Student: The target is a minor capsid protein from Bacillales.

Target sequence: MPSDFIDDMANHLEAKFTLFDSFSVDVLPEDLNAITIRRTPAAPLERYLDDSRDWIIAFQILVKHQNQGQAIDTMNQLTIYLDELGPNAVTSADGSYQFIKSEIYTMPLLVEKDSRGSYIYSALFNATITKN

Starting binder sequence: SDDDPNRDDILFAVKGNKLYVFAYDDDEGVYKAEVYDMETGEFTPLPDTYTYKEAKELVYEIEFN

Predicted starting complex, target first:
């Protein structure tokens, strides 16, 4: 079975950085401090000229933290890294694809201060992979 | 019961160039929604309020329909 790119990216980022939490997938937990990665519907960028082997995977990162500076710093760190990430940086666990690049689609945005005082930032990205 | 003690305080949906944010308002006991337009950079509040179940259903409908 093909590996899930979202899990591979989460594992890569956790290996690259000392984050305040591990990634949750798909759901932003009710914890006061959390980091989430989830696949989103394809972004309008690049979908017009899709190569049959190339795949655009849109994804969102959410950073929630009680300390706004920590939320901003974590999101900026991830965003800067992901915007310049090049070939083979992310390893497919089962070898089903080759990572080509990732890019920011939407800059980090404060989307909410929740009822318990946590700050939530969102950023959207596109990854390009080639299926093997 | 309509209340889910493990419910998420905030839900997201992305479609096209829009980010939908459904955030729980503790004072009113409902979810309220805003739509962020990625081209203009503006949030627009939606007029309705939602229960948790309604917000979850809308997130699904937005992203999968």
């Amino acid at each position: 079975m093909p590996s899930d790119f979202i899990d591979d990216m989460a594992n890569h980022l956790e290996a690259k950085f000392t984050l305040f939490d591990s990634f949750s997938v798909d759901v932003l937990p009710e914890d006061l401090n959390a980091i989430t990665i989830r696949r989103t519907p394809a972004a309008p960028l690049e979908r017009y000229l899709d190569d049959s082997r190339d795949w655009i995977i849109a994804f969102q990162i959410l950073v929630k933290h009680q300390n706004q500076g920590q939320a901003i710093d974590t999101m900026n760190q991830l965003t800067i890294y992901l915007d310049e990430l090049g070939p083979n940086a992310v390893t497919s666990a089962d070898g089903s694809y080759q990572f080509i690049k990732s890019e920011i689609y939407t800059m980090p945005l404060l989307v909410e201060k929740d009822s318990r005082g946590s700050y939530i930032y969102s950023a959207l990205f596109n990854a390009t992979i080639t299926k093997n | 019961s309509d209340d889910d003690p493990n419910r998420d305080d905030i839900l997201f949906a992305v479609k096209g160039n829009k980010l939908y944010v459904f955030a729980y308002d503790d004072d009113e006991g409902v979810y309220k929604a805003e739509v962020y337009d990625m081209e203009t950079g503006e949030f627009t509040p939606l007029p309705d309020t939602y229960t948790y179940k309604e917000a979850k259903e809308l997130v699904y409908e937005i992203e999968f329909n």

All structures and binding changes here are computed predictions, not laboratory measurements.

The first mutant is D8P+Y36V. The binder's D8, in a loop, grazes target V27 and L28, while its Y36, in strand 3, rests on target L109. Is binding weaker or stronger?

Tutor: Predicted to be stronger, so this becomes the current lead. The new P8 only brushes target E30, and V36 hardly reaches L109. Elsewhere, binder F12, L19 and M38 pick up target L28, V111 and T106, respectively, while binder I10, A23 and M38 let go of target I120, E112 and L124. The gain may come from this resettling, but neither edit can be credited alone.

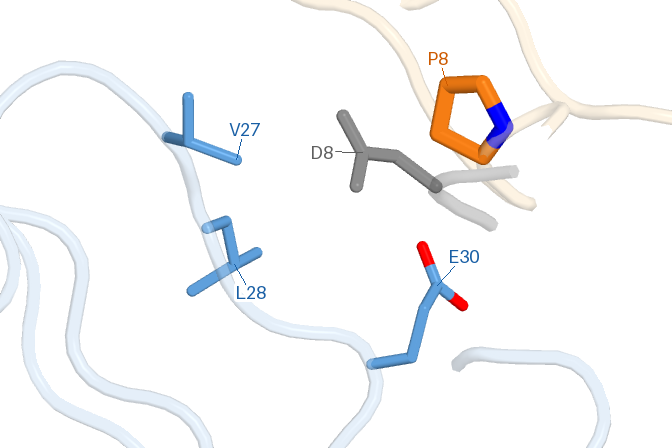
D8P beside target V27, L28 and E30, with the old side chain in gray, the new one in orange and target residues in blue. These views use one predicted model apiece and draw its polar contacts as dashes; the discussion ignores those that don't recur across predictions.

Student: The binder's loop residue M38 lies against target T106, L109 and S122. What does M38L do to the interaction?

Tutor: Nothing notable in the prediction, and the current lead keeps methionine. Leucine touches target T106 and L124, so one hydrophobic side chain seems able to stand in for the other.

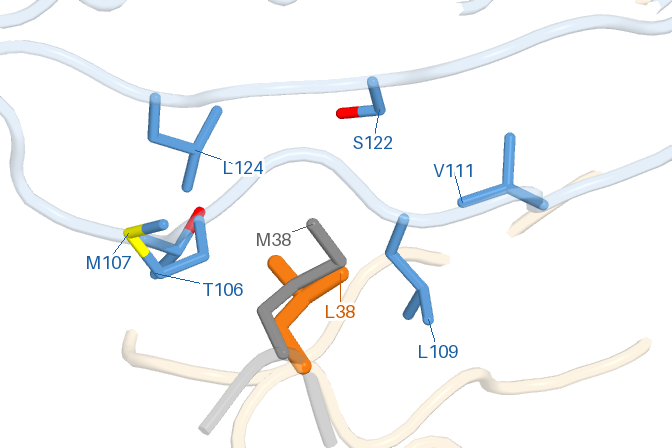
M38L with target T106, L109, S122 and L124.

Student: Binder F12, in strand 1, nestles among target L28, L62 and I120. How does F12S stack up against the current lead?

Tutor: Far behind it on predicted binding, with no reliable placement on the target. A small, polar serine probably leaves that hydrophobic patch unfilled.

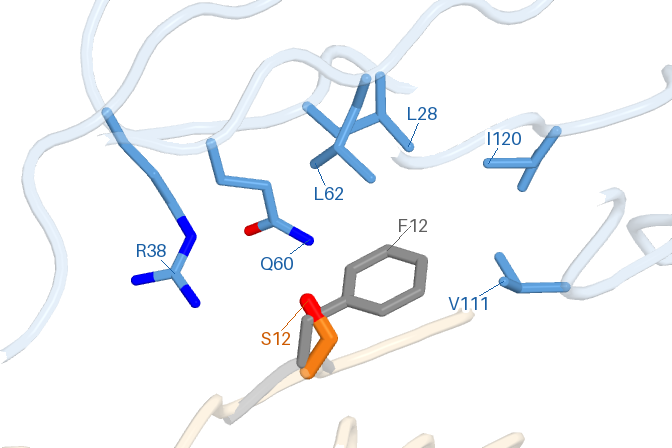
F12S laid onto the earlier design's pose, near target L28, L62 and I120.

Student: Binder L19, in strand 2, contacts target V111, and binder G41, in strand 4, just reaches target L109. Could L19V+G41I weaken the interaction?

Tutor: Yes, it is predicted to weaken it greatly, and no trustworthy bound arrangement emerges. Valine may fall short of V111, or isoleucine may strain a backbone suited to glycine, but the two effects cannot be separated here.

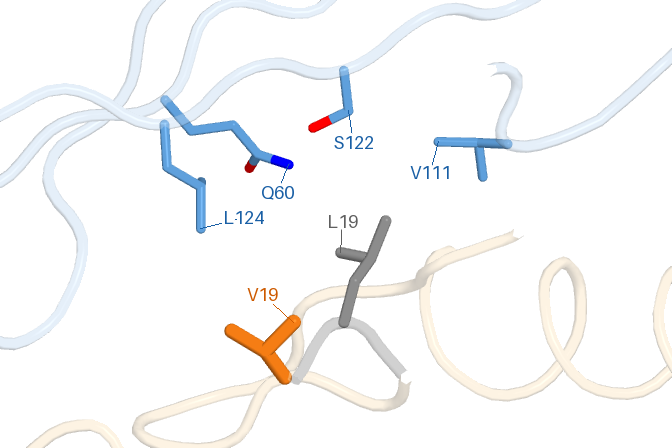
L19V with target Q60, V111, S122 and L124.

Student: The binder's helix residue E63 forms a salt bridge with target R38 and leans on target P41, while binder M38 covers target T106, L109 and S122. Would M38Q+E63W hurt the binder's grip?

Tutor: Yes, modelled binding falls sharply, and the complex is too uncertain to read contacts from. Tryptophan removes the charge facing R38, and glutamine puts a polar group on a partly hydrophobic surface. Either or both could be responsible.

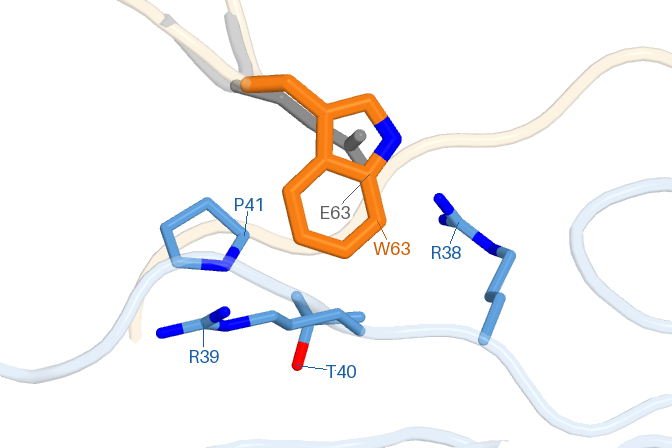
E63W laid onto the earlier design's pose, near target R38, R39, T40 and P41.

Student: Binder I10, in strand 1, sits against target E112 and D114. Would I10Y be a gain or a loss for binding?

Tutor: A predicted gain, and Y10 joins the current lead. It keeps both contacts and adds target I120. Binder P8 now meets target V27, and binder M38 trades target L109 and S122 for L124. The larger ring plausibly reaches more hydrophobic surface, while its hydroxyl suits the acidic surroundings.

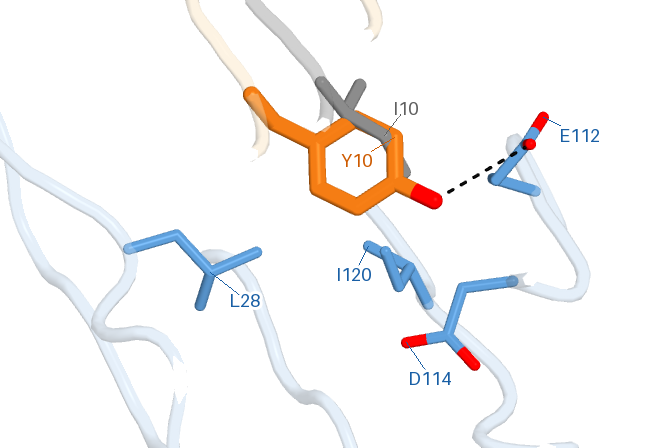
I10Y with target L28, E112, D114 and I120.

Student: Binder F12 now touches target L28 and L62 and makes a backbone hydrogen bond to target R38, which binder A13 only skims. Weaker or stronger with F12Q+A13V?

Tutor: Much weaker, by prediction, with no dependable pose. Losing the aromatic ring is the likely cause, given F12S, although the valine may contribute.

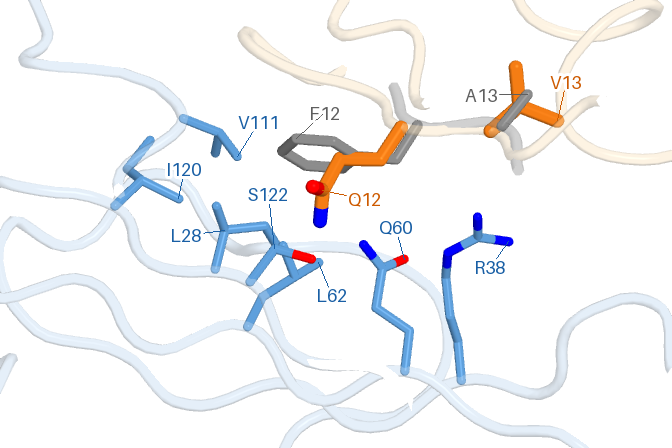
F12Q+A13V laid onto the earlier design's pose, near target L28, R38 and L62.

Student: Back to binder E63, with its salt bridge to target R38 and contact with target P41. What does E63D do to the interaction?

Tutor: It is predicted to loosen it greatly. Yet aspartate keeps both contacts, and binder M38 even regains target L109, so the contacts don't explain the loss. Perhaps the shorter side chain makes the bridge with poorer geometry.

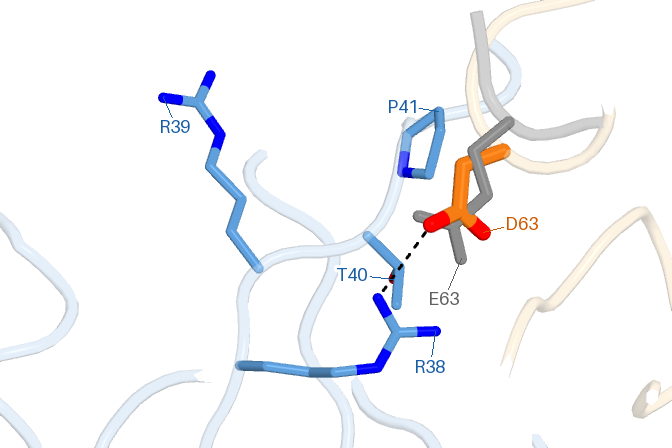
E63D with target R38, R39, T40 and P41.

Student: E63V replaces that same partner of target R38 and P41. How does it compare with the current lead?

Tutor: Its computed binding is far behind, and its position on the target is uncertain. Valine is short and uncharged. Taken with aspartate, it suggests that this site needs both glutamate's reach and its charge.

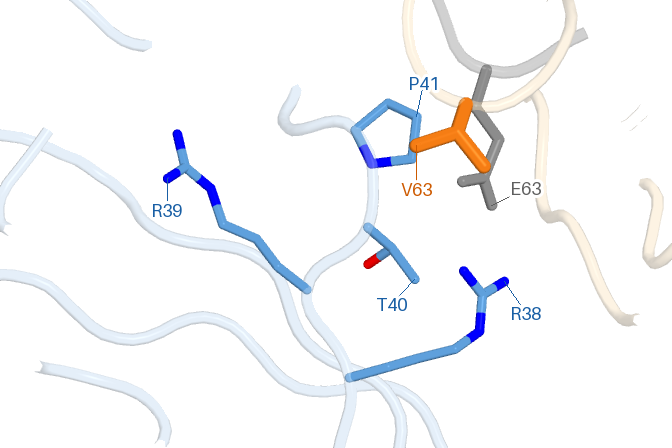
E63V laid onto the earlier design's pose, near target R38 and P41.

Student: Could F12V, replacing the binder's ring against target L28 and L62, weaken the interaction?

Tutor: Yes, a large loss is predicted, without a convincing bound structure. Being hydrophobic is apparently not enough, as valine probably cannot fill the space the ring occupies.

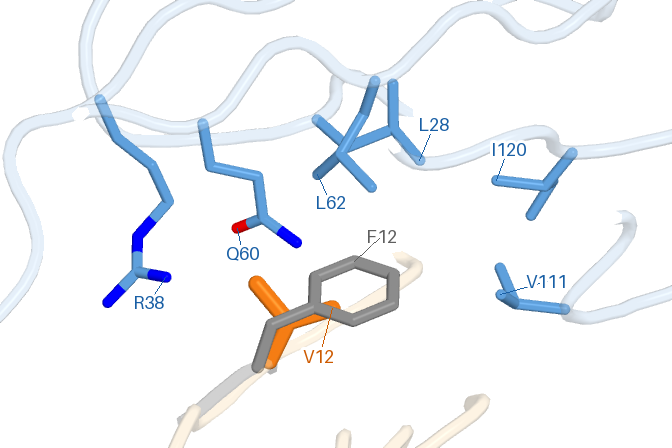
F12V with target L28, R38, L62 and I120.

Student: And would F12Y, at the same spot on target L28 and L62, hurt the grip?

Tutor: Yes, binding is expected to be far weaker, and again the placement is unreliable. Tyrosine adds only a hydroxyl, which suggests that the site lacks either room or a hydrogen-bond partner for it.

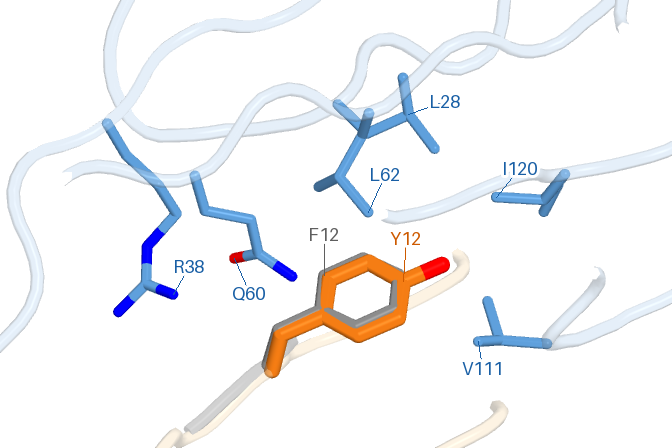
F12Y with target L28, Q60, L62 and V111.

Student: Binder Y10 lies across target E112, D114 and I120. Is Y10K a gain or a loss?

Tutor: A large predicted loss. Lysine still touches E112 and I120, but loses D114 and forms no salt bridge with either acid. The ring's broad surface seems to matter more here than a complementary charge.

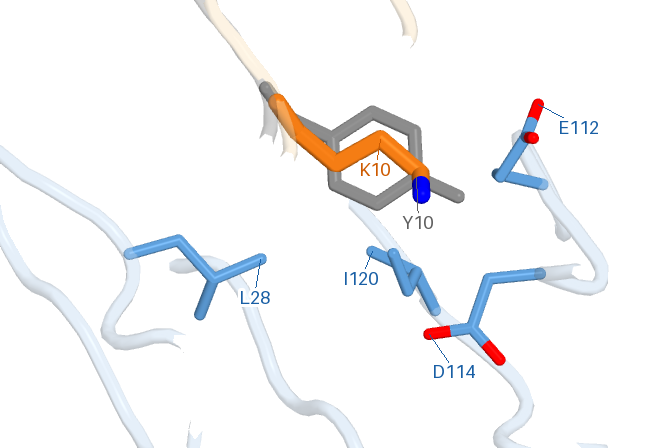
Y10K with target L28, E112, D114 and I120.

Student: The binder's loop residue D9 has a salt bridge to target R116 but sits near the like charge of target E30. Binder F12 still meets target L28, L62 and R38. Weaker or stronger with D9P+F12Y?

Tutor: Far weaker in the prediction, with no credible pose to inspect. F12Y alone already did comparable damage, so this says little about proline, except that it brings no rescue.

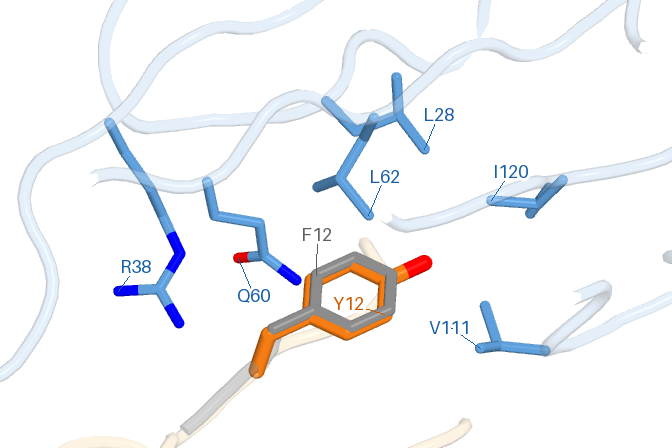
F12Y with target L28, R38, L62 and I120.

Student: Binder E34, in strand 3, sits close to another negative charge, target E112. What does E34K do to the interaction?

Tutor: It tightens the modelled interaction, and K34 enters the current lead. Lysine forms a salt bridge with E112 and a hydrogen bond to the backbone of target V111, though binder F43 loses contact with V111. Turning repulsion into attraction is the likely benefit.

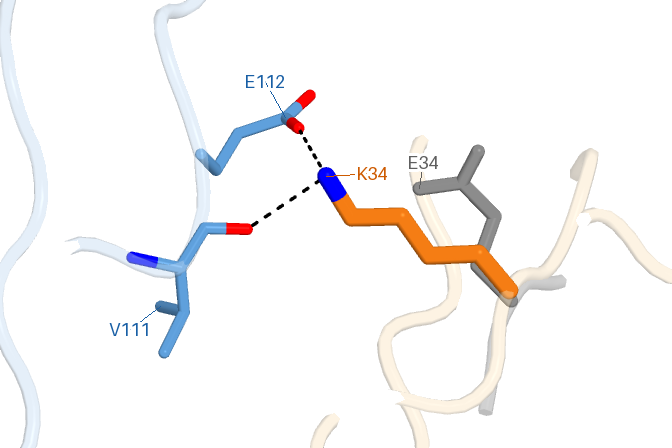
E34K with target V111 and E112.

Student: Binder A13 and G41 make only glancing contact with target R38 and L109, respectively. How does A13I+G41I stack up against the current lead?

Tutor: Behind it on predicted binding. I41 settles against L109 and binder F43 recovers target V111, while I13 still hardly engages R38. These contacts don't account for the decline. The branched side chains might strain the binder's own sheet, but which edit matters is unresolved.

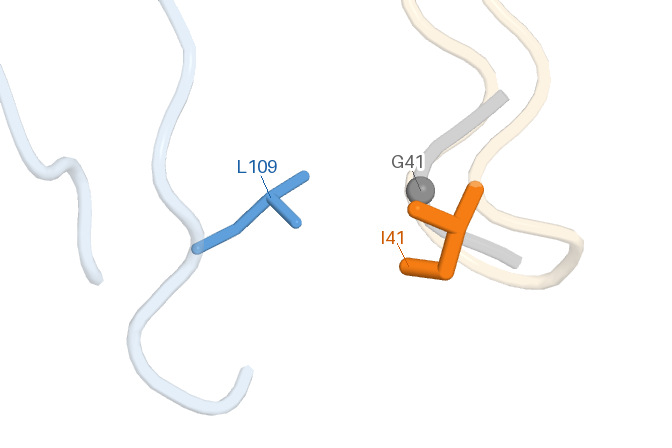
G41I with target L109.

Student: Could G41Q alone, at that same glancing contact with target L109, weaken the interaction?

Tutor: Unlikely; predicted binding stays similar, and the current lead keeps glycine. Glutamine rests on L109, and binder F43 again meets target V111. Extra contact here seems to be tolerated without adding much.

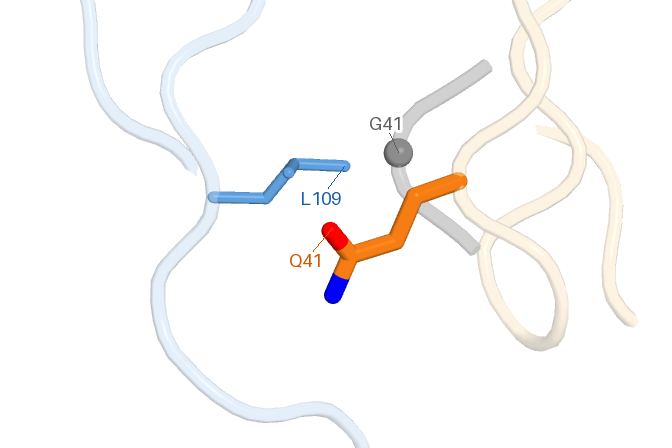
G41Q with target L109.

Student: Which design ranks highest overall?

Tutor: The one carrying D8P+I10Y+E34K+Y36V. It is predicted to bind far better than the starting design, and its interface is modelled with confidence.

Final sequence: SDDDPNRPDYLFAVKGNKLYVFAYDDDEGVYKAKVVDMETGEFTPLPDTYTYKEAKELVYEIEFN

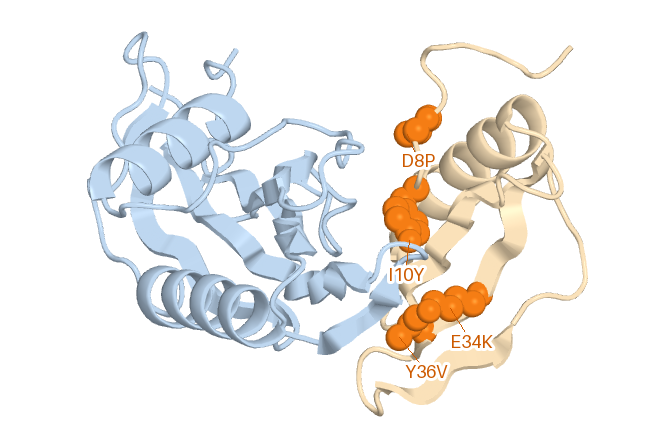
The whole final complex, with the target in pale blue, the binder in pale orange and side chains that differ from the start as orange spheres.

Student: So what does this target want from a binder?

Tutor: The predictions favor two aromatic residues on the binder's first strand, supported by two salt bridges. Position 12 needs phenylalanine against target L28 and L62, with its backbone bonded to target R38. Position 10 does best with tyrosine, which covers target E112, D114 and I120 and, in the final design, hydrogen-bonds to E112. The bridges come from lysine at binder position 34, facing target E112, and glutamate at binder position 63, facing target R38.

Around these, binder V14 lies on target T40 and L124, and binder L19 on target V111. The binder's P8 and V36 are favored as a pair, while its position 38 accepts methionine or leucine, and 41 glycine or glutamine.

The predictions argue against shrinking the binder's F12 or adding a hydroxyl to it, shortening its E63, leaving an acid at 34, or placing isoleucines at both 13 and 41. They also disfavor trading the ring at 10 for lysine: near the same target acid, a positive charge helps where it replaces a repelling one and hurts where it displaces aromatic packing.